Mutating an antibody against a DUF4258 domain-containing protein

The target is a DUF4258 domain-containing protein from a Micrarchaeota archaeon.

Target sequence: MRLSKGELELVFSLHAVFRAEERGIDGRTLKAVVATGSFEKFGKNGLKIVKQTRDGRIVLVCRFLKPGLVKILTVEKAD

Starting antibody Fv, numbered sequentially along each chain: VH: QVQLVQSGAEVKKPGASVKVSCKASGYLVGPYTIHWVRQAPGQGLEWIGKIDTGDGKTHFNQKFEDRATLTVDRSTSTVYMELSSLRSEDTAVYYCAKDFLEILLYWGQGTTVTVSS VL: DIQMTQSPSSLSASVGDRVTITCRTSGNINNKLAWYQQKPGKAPKLLIYNAKRLMDAVPSRFSGSGSGTDYTLTISSLQPEDFATYYCQHYYSDPYTFGGGTKVEIK

The predicted pose of the binder on its target:
């Protein structure tokens, strides 16, 4: 499944914002991860978006709220 | 969480320049975008421009392009807005704001700039 | 540049009233619209993004609607803490622009 900026609306919780900021990951980086990362579905509506970078592996833990609408629930980074 | 702390109030004469700082705290060093917005007394909000702290690239409202300069000091996580050739109509509160997904989520406390003869 | 025409510029309302504020844009902004609340002496506070998505901790009496060039902020039952000035703002393209604001005053 390929998603592009024009095909996907991103929404976020403040929890996800705080987790991203703690890890030095801002919204611009999150958009880039969505654009180029690997999509891994889990459960009924779960989605992980994974991008390997030089500074670590970024994982967006998300949920489809409906087709084309994705909520970022938290952001993880592993070195 | 992220906090933006701005420099203190400024009083300037017409024709002078002003440089306002915006320091981000609660962040690890990394790229982000800072926007500048002003509000004249009793008036609405006016977008001035933005700077990407990663590459220093700027975008301006055309109204300010000739007089506004945005810079970043990554070592101190501080962004600066300089406005030159000041006029009385530049009297305003100047805010910095950090976006998240292009949305202005965090705002500084504002810096009052008064331009008077 | 995309111009934002916000109306009304001010209104008077009572606690419990339904309040509707409109924002019309000079070009399609594809729901890239935010609503802010500002109280005197304070920075604006983000209420709504993407036209209709409510920020966390913002009371559910606030809602956003609209598409294309016509957008609306609604407060379903006005509370004492809602007396403030409200601004729409687009982030579709540079330059970003704000509406002129709507001051909501106690009747």
């Amino acid at each position: 499944m390929r998603l592009s900026k024009g095909e996907l609306e991103l929404v976020f919780s403040l929890h996800a914002v705080f987790r991203a900021e703690e890890r030095g990951i801002d919204g611009r980086t999150l958009k880039a991860v969505v654009a180029t990362g690997s999509f891994e579905k889990f459960g009924k509506n779960g989605l992980k978006i994974v991008k390997q970078t030089r500074d670590g592996r970024i994982v967006l833990v998300c949920r489809f709220l409906k087709p084309g609408l994705v909520k970022i629930l938290t952001v993880e980074k592993a070195d | 969480q992220v906090q933006l702390v701005q420099s203190g109030a400024e009083v300037k004469k017409p024709g002078a320049s002003v440089k306002v700082s915006c320091k981000a705290s609660g962040y690890l060093v990394g790229p982000y975008t800072i926007h500048w917005v002003r509000q004249a007394p009793g008036q609405g909000l006016e977008w001035i421009g933005k700077i990407d702290t990663g590459d220093g690239k700027t975008h301006f409202n055309q109204k300010f392009e000739d007089r506004a300069t945005l810079t970043v000091d990554r070592s101190t996580s501080t962004v600066y807005m300089e406005l030159s050739s000041l006029r009385s109509e530049d009297t305003a509160v100047y805010y910095c704001a950090k976006d998240f997904l292009e949305i202005l989520l965090y705002w500084g406390q504002g810096t009052t700039v008064t331009v008077s003869s | 540049d995309i111009q934002m025409t916000q109306s009304p510029s001010s209104l008077s309302a009572s606690v419990g009233d339904r309040v509707t504020i409109t924002c019309r844009t000079s070009g399609n902004i594809n729901n890239k619209l935010a609503w802010y609340q500002q109280k005197p002496g304070k920075a604006p506070k983000l209420l709504i993004y993407n036209a209709k998505r409510l920020m966390d901790a913002v009371p559910s009496r606030f809602s956003g609607s609209g598409s294309g060039t016509d957008y609306t902020l609604t407060i379903s039952s006005l509370q004492p803490e809602d007396f403030a000035t409200y601004y729409c703002q687009h982030y579709y393209s540079d330059p970003y622009t704000f509406g002129g604001g709507t001051k909501v005053e106690i009747k």

All structures and outcomes here are computed predictions, and none has been measured in an experiment.

What does light-chain R53H, in CDR-L2, do to the starting design? Result: computed binding is about the same. The arginine forms a salt bridge with target E9 and packs against target V11 and L69. Histidine gives up the bridge but keeps the packing, which suggests that the charge pair is dispensable. The starting design remains the incumbent, the best so far.

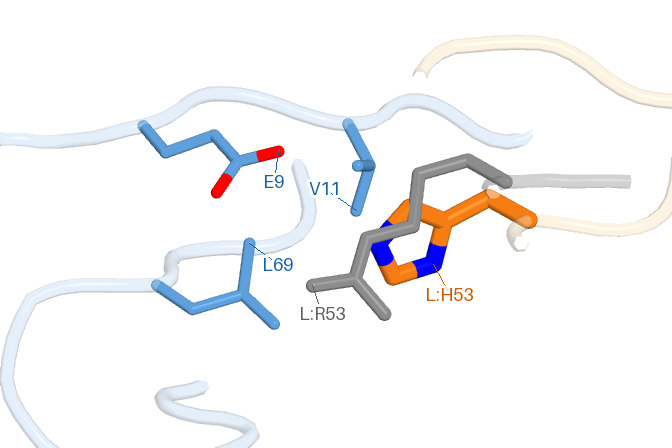
Light-chain R53H with target E9, V11 and L69; in the close-ups, old side chains are gray, new ones orange and target residues blue. Here and below, any dashes link polar atoms that lie close in one sampled model; the description keeps to bonds found in a majority of the models.

How about light-chain Y49L, in the framework? Result: the modelled interaction gets weaker. Tyrosine lies against target V11 and F12 and hydrogen-bonds to the F12 backbone. Leucine, with neither ring nor hydroxyl, touches only target M1, and the antibody shifts. The tyrosine probably helps set the pose, and it stays.

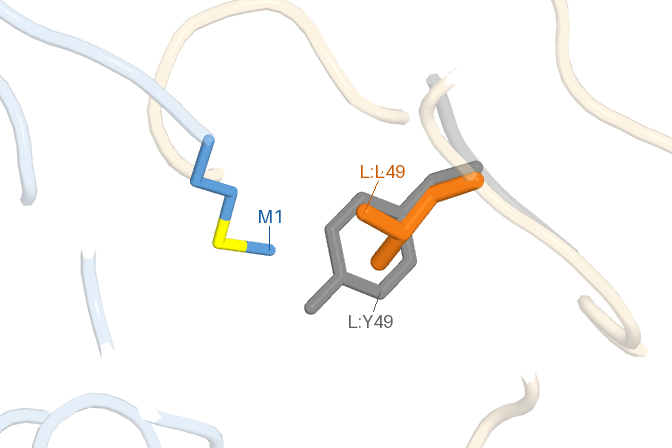
Light-chain Y49L with target M1, the old binder overlaid on the new pose.

What if heavy-chain Y106K + light-chain R53H + light-chain D56E come together? Result: the mutant ranks worse and is dropped. In CDR-H3, lysine still rests against target E21 but loses tyrosine's hydrogen bond to it. In CDR-L2, the longer glutamate reaches target F18, abandoning aspartate's hydrogen bond to the target L14 backbone. The pose moves, and H53 has no lasting contact. Since R53H alone is neutral, suspicion falls on the other two, though we cannot separate them.

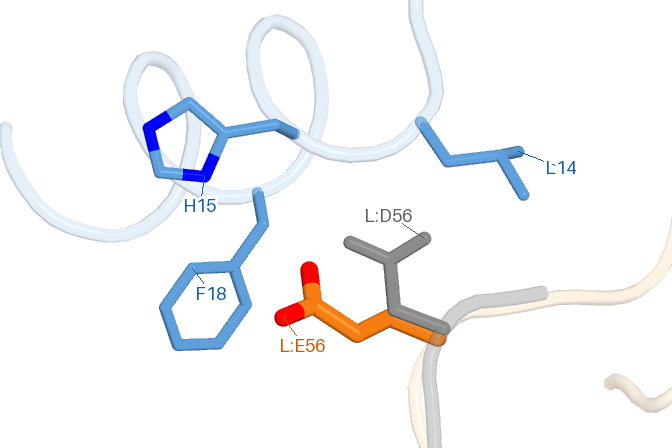
Light-chain D56E with target L14, H15 and F18, the old binder overlaid on the new pose.

What happens with heavy-chain Y27R, in CDR-H1? Result: computed binding goes up. Tyrosine packs against target E21, whereas arginine lies along target E22 and forms a salt bridge with it. Nearby, heavy-chain V29 gains a backbone-to-backbone hydrogen bond with target E21. A long, positive side chain seems well suited to this acidic stretch of helix. This mutant becomes the incumbent.

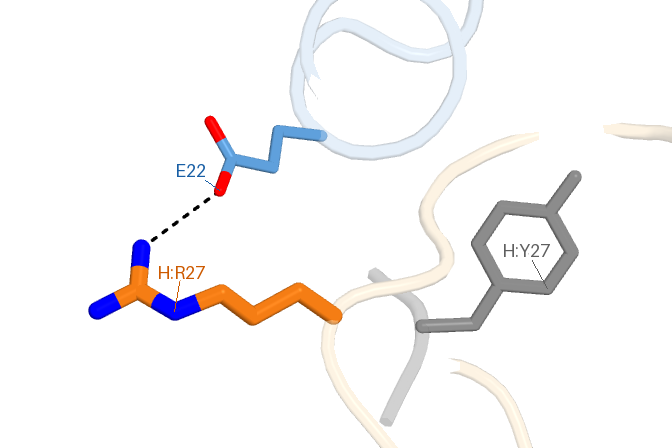
Heavy-chain Y27R with target E22, the old binder overlaid on the new pose.

Where does heavy-chain L28I + light-chain R53H take us from there? Result: the modelled interaction gets stronger, and both mutations are carried forward. Isoleucine in CDR-H1 packs against target E21, as leucine does. Histidine keeps the contacts with target V11 and L69 and replaces the salt bridge to target E9 with a hydrogen bond. Such similar contacts do not explain the gain, and neither mutation has been tried alone on this background.

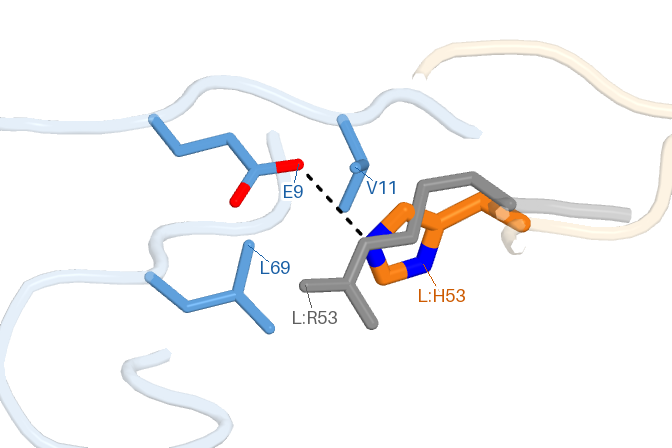
Light-chain R53H with target E9, V11 and L69.

Does heavy-chain V29K, also in CDR-H1, change anything? Result: the ranking is essentially level, so the incumbent stands. Lysine keeps the backbone hydrogen bond to target E21 and the packing on target E22, loses the contact with target G24, and makes no salt bridge. This position may work mainly through its backbone, which either residue can supply.

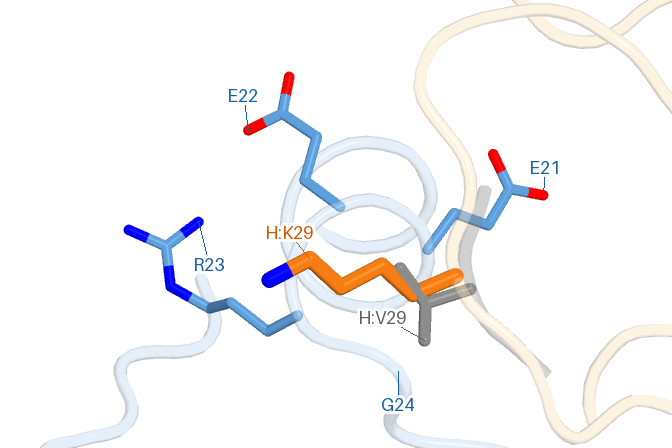
Heavy-chain V29K with target E21, E22, R23 and G24.

What should we expect from heavy-chain Y32F + F100Y + L101R? Result: the mutant ranks far worse and is discarded. It cannot be placed reliably on the target, so only the old contacts can guide us. Y32, in CDR-H1, merely grazes target D26. In CDR-H3, F100 sits among target F12, V17, A20 and L30, while L101 meets target F12, G27 and K31. Adding a hydroxyl and a positive charge to this largely nonpolar patch is a plausible cause, but no mutation is isolated.

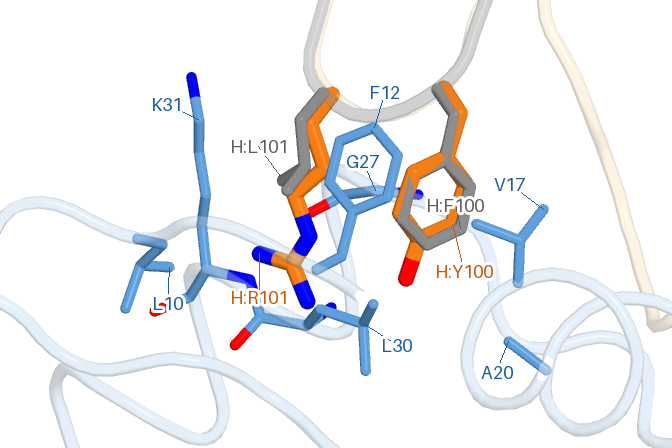
Heavy-chain F100Y and L101R with target F12, V17, A20, G27, L30 and K31, the mutant overlaid on the earlier design's pose.

And heavy-chain I28N? Result: computed binding goes down. Isoleucine packs against target E21, but the polar asparagine hardly reaches it, and heavy-chain K98 loses its contact with E21 too. Nonpolar contact with the glutamate's carbon chain may be what counts. Isoleucine is retained.

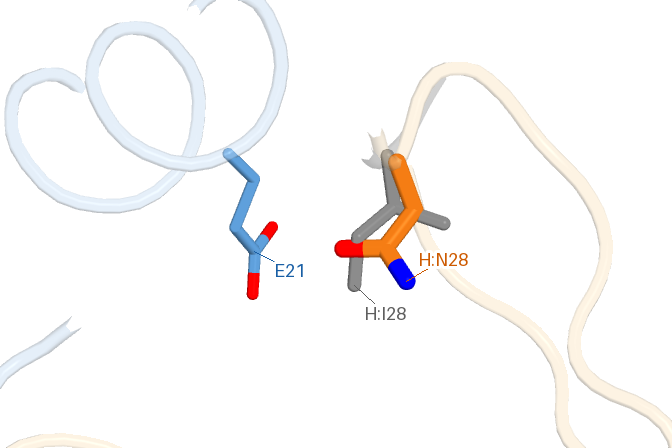
Heavy-chain I28N with target E21.

How does heavy-chain R27V + Y32M + L105S fare? Result: the combination is expected to hurt badly, and the incumbent is unchanged. No dependable pose emerges. Valine cannot make arginine's salt bridge to target E22, and serine is too small and polar to reproduce leucine's packing against target L14 and V17 from CDR-H3. Y32 has only its faint contact with target D26 to lose. The first two losses look more serious, though their shares are unknown.

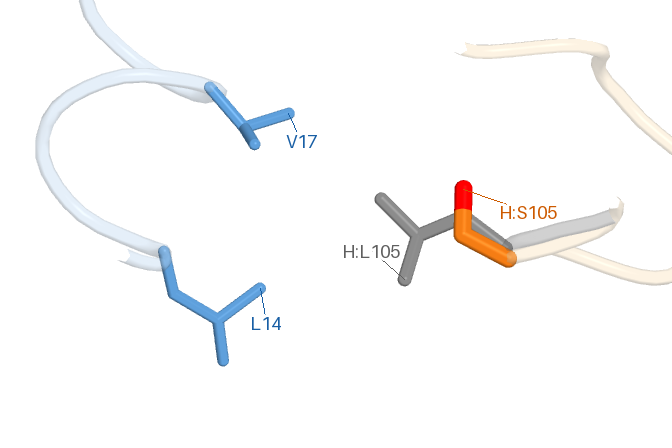
Heavy-chain L105S with target L14 and V17, the mutant overlaid on the earlier design's pose.

What about heavy-chain I28Y? Result: it ranks worse, and isoleucine stays. Despite its size, tyrosine only brushes target E21, where isoleucine packs. Taken with asparagine, this suggests that a branched aliphatic side chain fits here better than a small amide or a large ring.

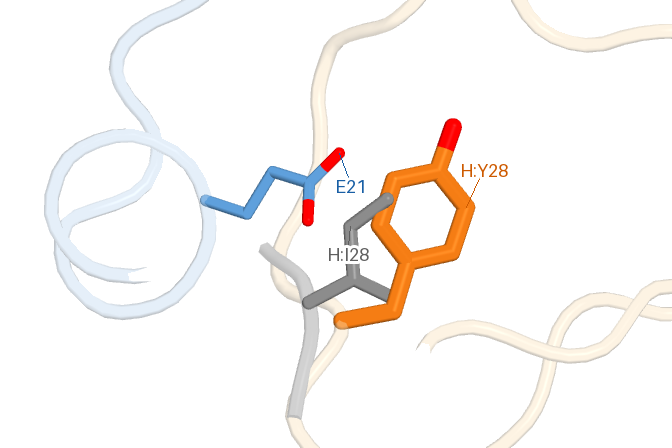
Heavy-chain I28Y with target E21.

What comes of heavy-chain V29K + light-chain K32E + light-chain M55I? Result: computed binding goes up, and all three enter the incumbent. In CDR-L1, K32 has no persistent contact, but glutamate hydrogen-bonds to the target M1 backbone and packs against target R2. An acid plausibly suits this positive N-terminal end better than a lysine does. Heavy-chain L101 also gains a backbone hydrogen bond to target M1 and packing on M1 and L3.

Meanwhile, heavy-chain K29 keeps its backbone bond to target E21 and touches target R23 and G24, and heavy-chain I28 loses its packing on E21. In CDR-L2, isoleucine keeps methionine's contact with target L14 but not with target F12. V29K alone is neutral, which points toward the light-chain mutations without singling out either.

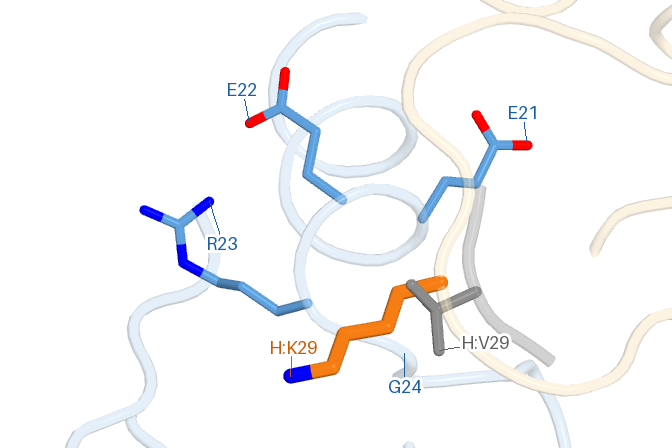
Heavy-chain V29K with target E21, E22, R23 and G24.

What is the effect of light-chain N30R + Y49W + Y91K? Result: the modelled interaction gets much weaker, and none is kept. In CDR-L1, arginine retains its backbone hydrogen bond to target R2 but loses asparagine's side-chain bond. Tryptophan touches target M1 and F12, without tyrosine's packing on target V11 or its bond to the F12 backbone. In CDR-L3, lysine loses a marginal contact with target M1. Blame cannot be assigned, but both replacements tried for Y49 forfeit the same hydrogen bond, and extra positive charge near target R2 may add to the cost.

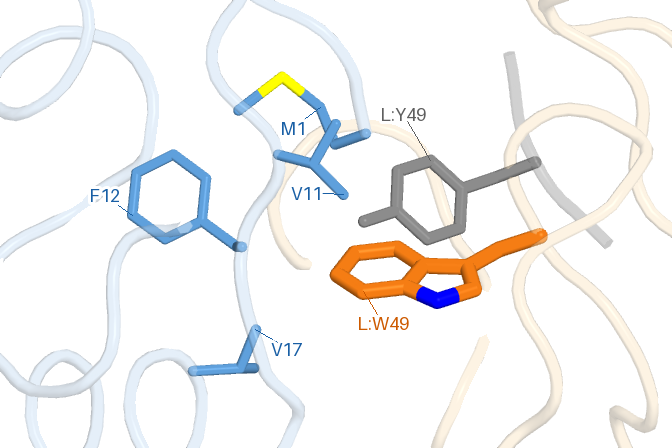
Light-chain Y49W with target M1, V11, F12 and V17.

How does heavy-chain L101N + light-chain N50D turn out? Result: computed binding goes down sharply, so the incumbent holds. Asparagine gains a hydrogen bond to the target G27 backbone but loses leucine's packing on target L3 and F12 and its backbone bond to target M1. In CDR-L2, N50 scarcely meets target R2 and E9, while aspartate hydrogen-bonds to the backbone of target M1 and R2. The new polar contacts apparently cannot make up for the lost hydrophobic ones, although the two mutations are not tested separately.

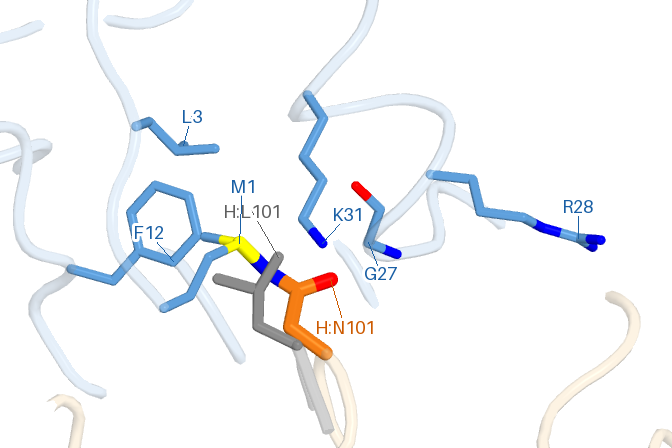
Heavy-chain L101N with target M1, L3, F12, G27, R28 and K31.

What does light-chain D56G do? Result: it is expected to hurt, and aspartate stays. D56 packs on target L14, hydrogen-bonds to its backbone and forms a salt bridge with target K71. Glycine, lacking a side chain, keeps only a trace of the L14 contact. As the earlier glutamate also lacks that hydrogen bond, aspartate's short reach may matter along with its charge.

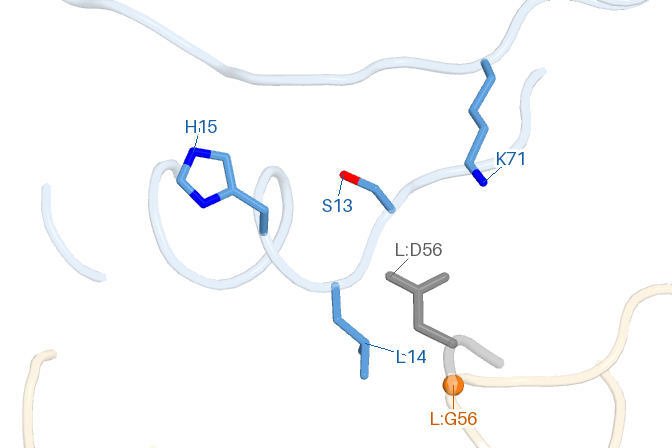
Light-chain D56G with target S13, L14, H15 and K71.

What happens with light-chain E32Q? Result: the mutant ranks worse and is set aside. Glutamine has nearly the same shape but no charge, and it holds neither the hydrogen bond to the target M1 backbone nor the packing on target R2. Heavy-chain L101 also loses its backbone bond to target M1. Since lysine makes no stable contact here either, negative charge is probably what engages the N-terminus.

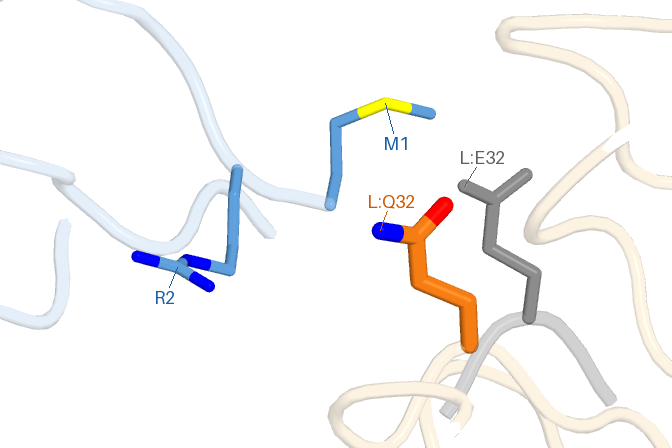
Light-chain E32Q with target M1 and R2.

The best design overall carries heavy-chain Y27R + L28I + V29K and light-chain K32E + R53H + M55I. It ranks far better than the start, and its interface is predicted with confidence.

Final sequence: VH: QVQLVQSGAEVKKPGASVKVSCKASGRIKGPYTIHWVRQAPGQGLEWIGKIDTGDGKTHFNQKFEDRATLTVDRSTSTVYMELSSLRSEDTAVYYCAKDFLEILLYWGQGTTVTVSS VL: DIQMTQSPSSLSASVGDRVTITCRTSGNINNELAWYQQKPGKAPKLLIYNAKHLIDAVPSRFSGSGSGTDYTLTISSLQPEDFATYYCQHYYSDPYTFGGGTKVEIK

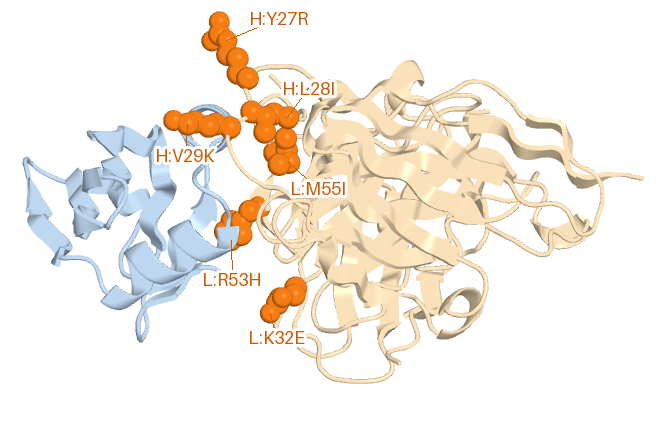
The final complex, with the target pale blue, the binder pale orange and side chains that differ from the start as orange spheres.

So what does this target want from a binder? The predictions favor a hydrophobic center, with heavy-chain F100, L101, I103 and L105 covering target L3, F12, L14, V17, A20 and L30. Beside it, they favor light-chain Y49, with a ring for packing and a hydroxyl for the target F12 backbone. Around that center they favor matched charges: heavy-chain R27 for target E22, light-chain E32 near target M1 and R2, and light-chain D56 for target K71 and the L14 backbone. Heavy-chain K98 and Y106 hold target E21 in the final model, and a branched aliphatic residue is preferred at heavy-chain 28.

Heavy-chain 29 accepts valine or lysine, and light-chain 53 arginine or histidine. The predictions argue against replacing light-chain Y49, removing the acids at light-chain 32 and 56, or putting polar residues into the hydrophobic center, though that last warning rests on combined mutations.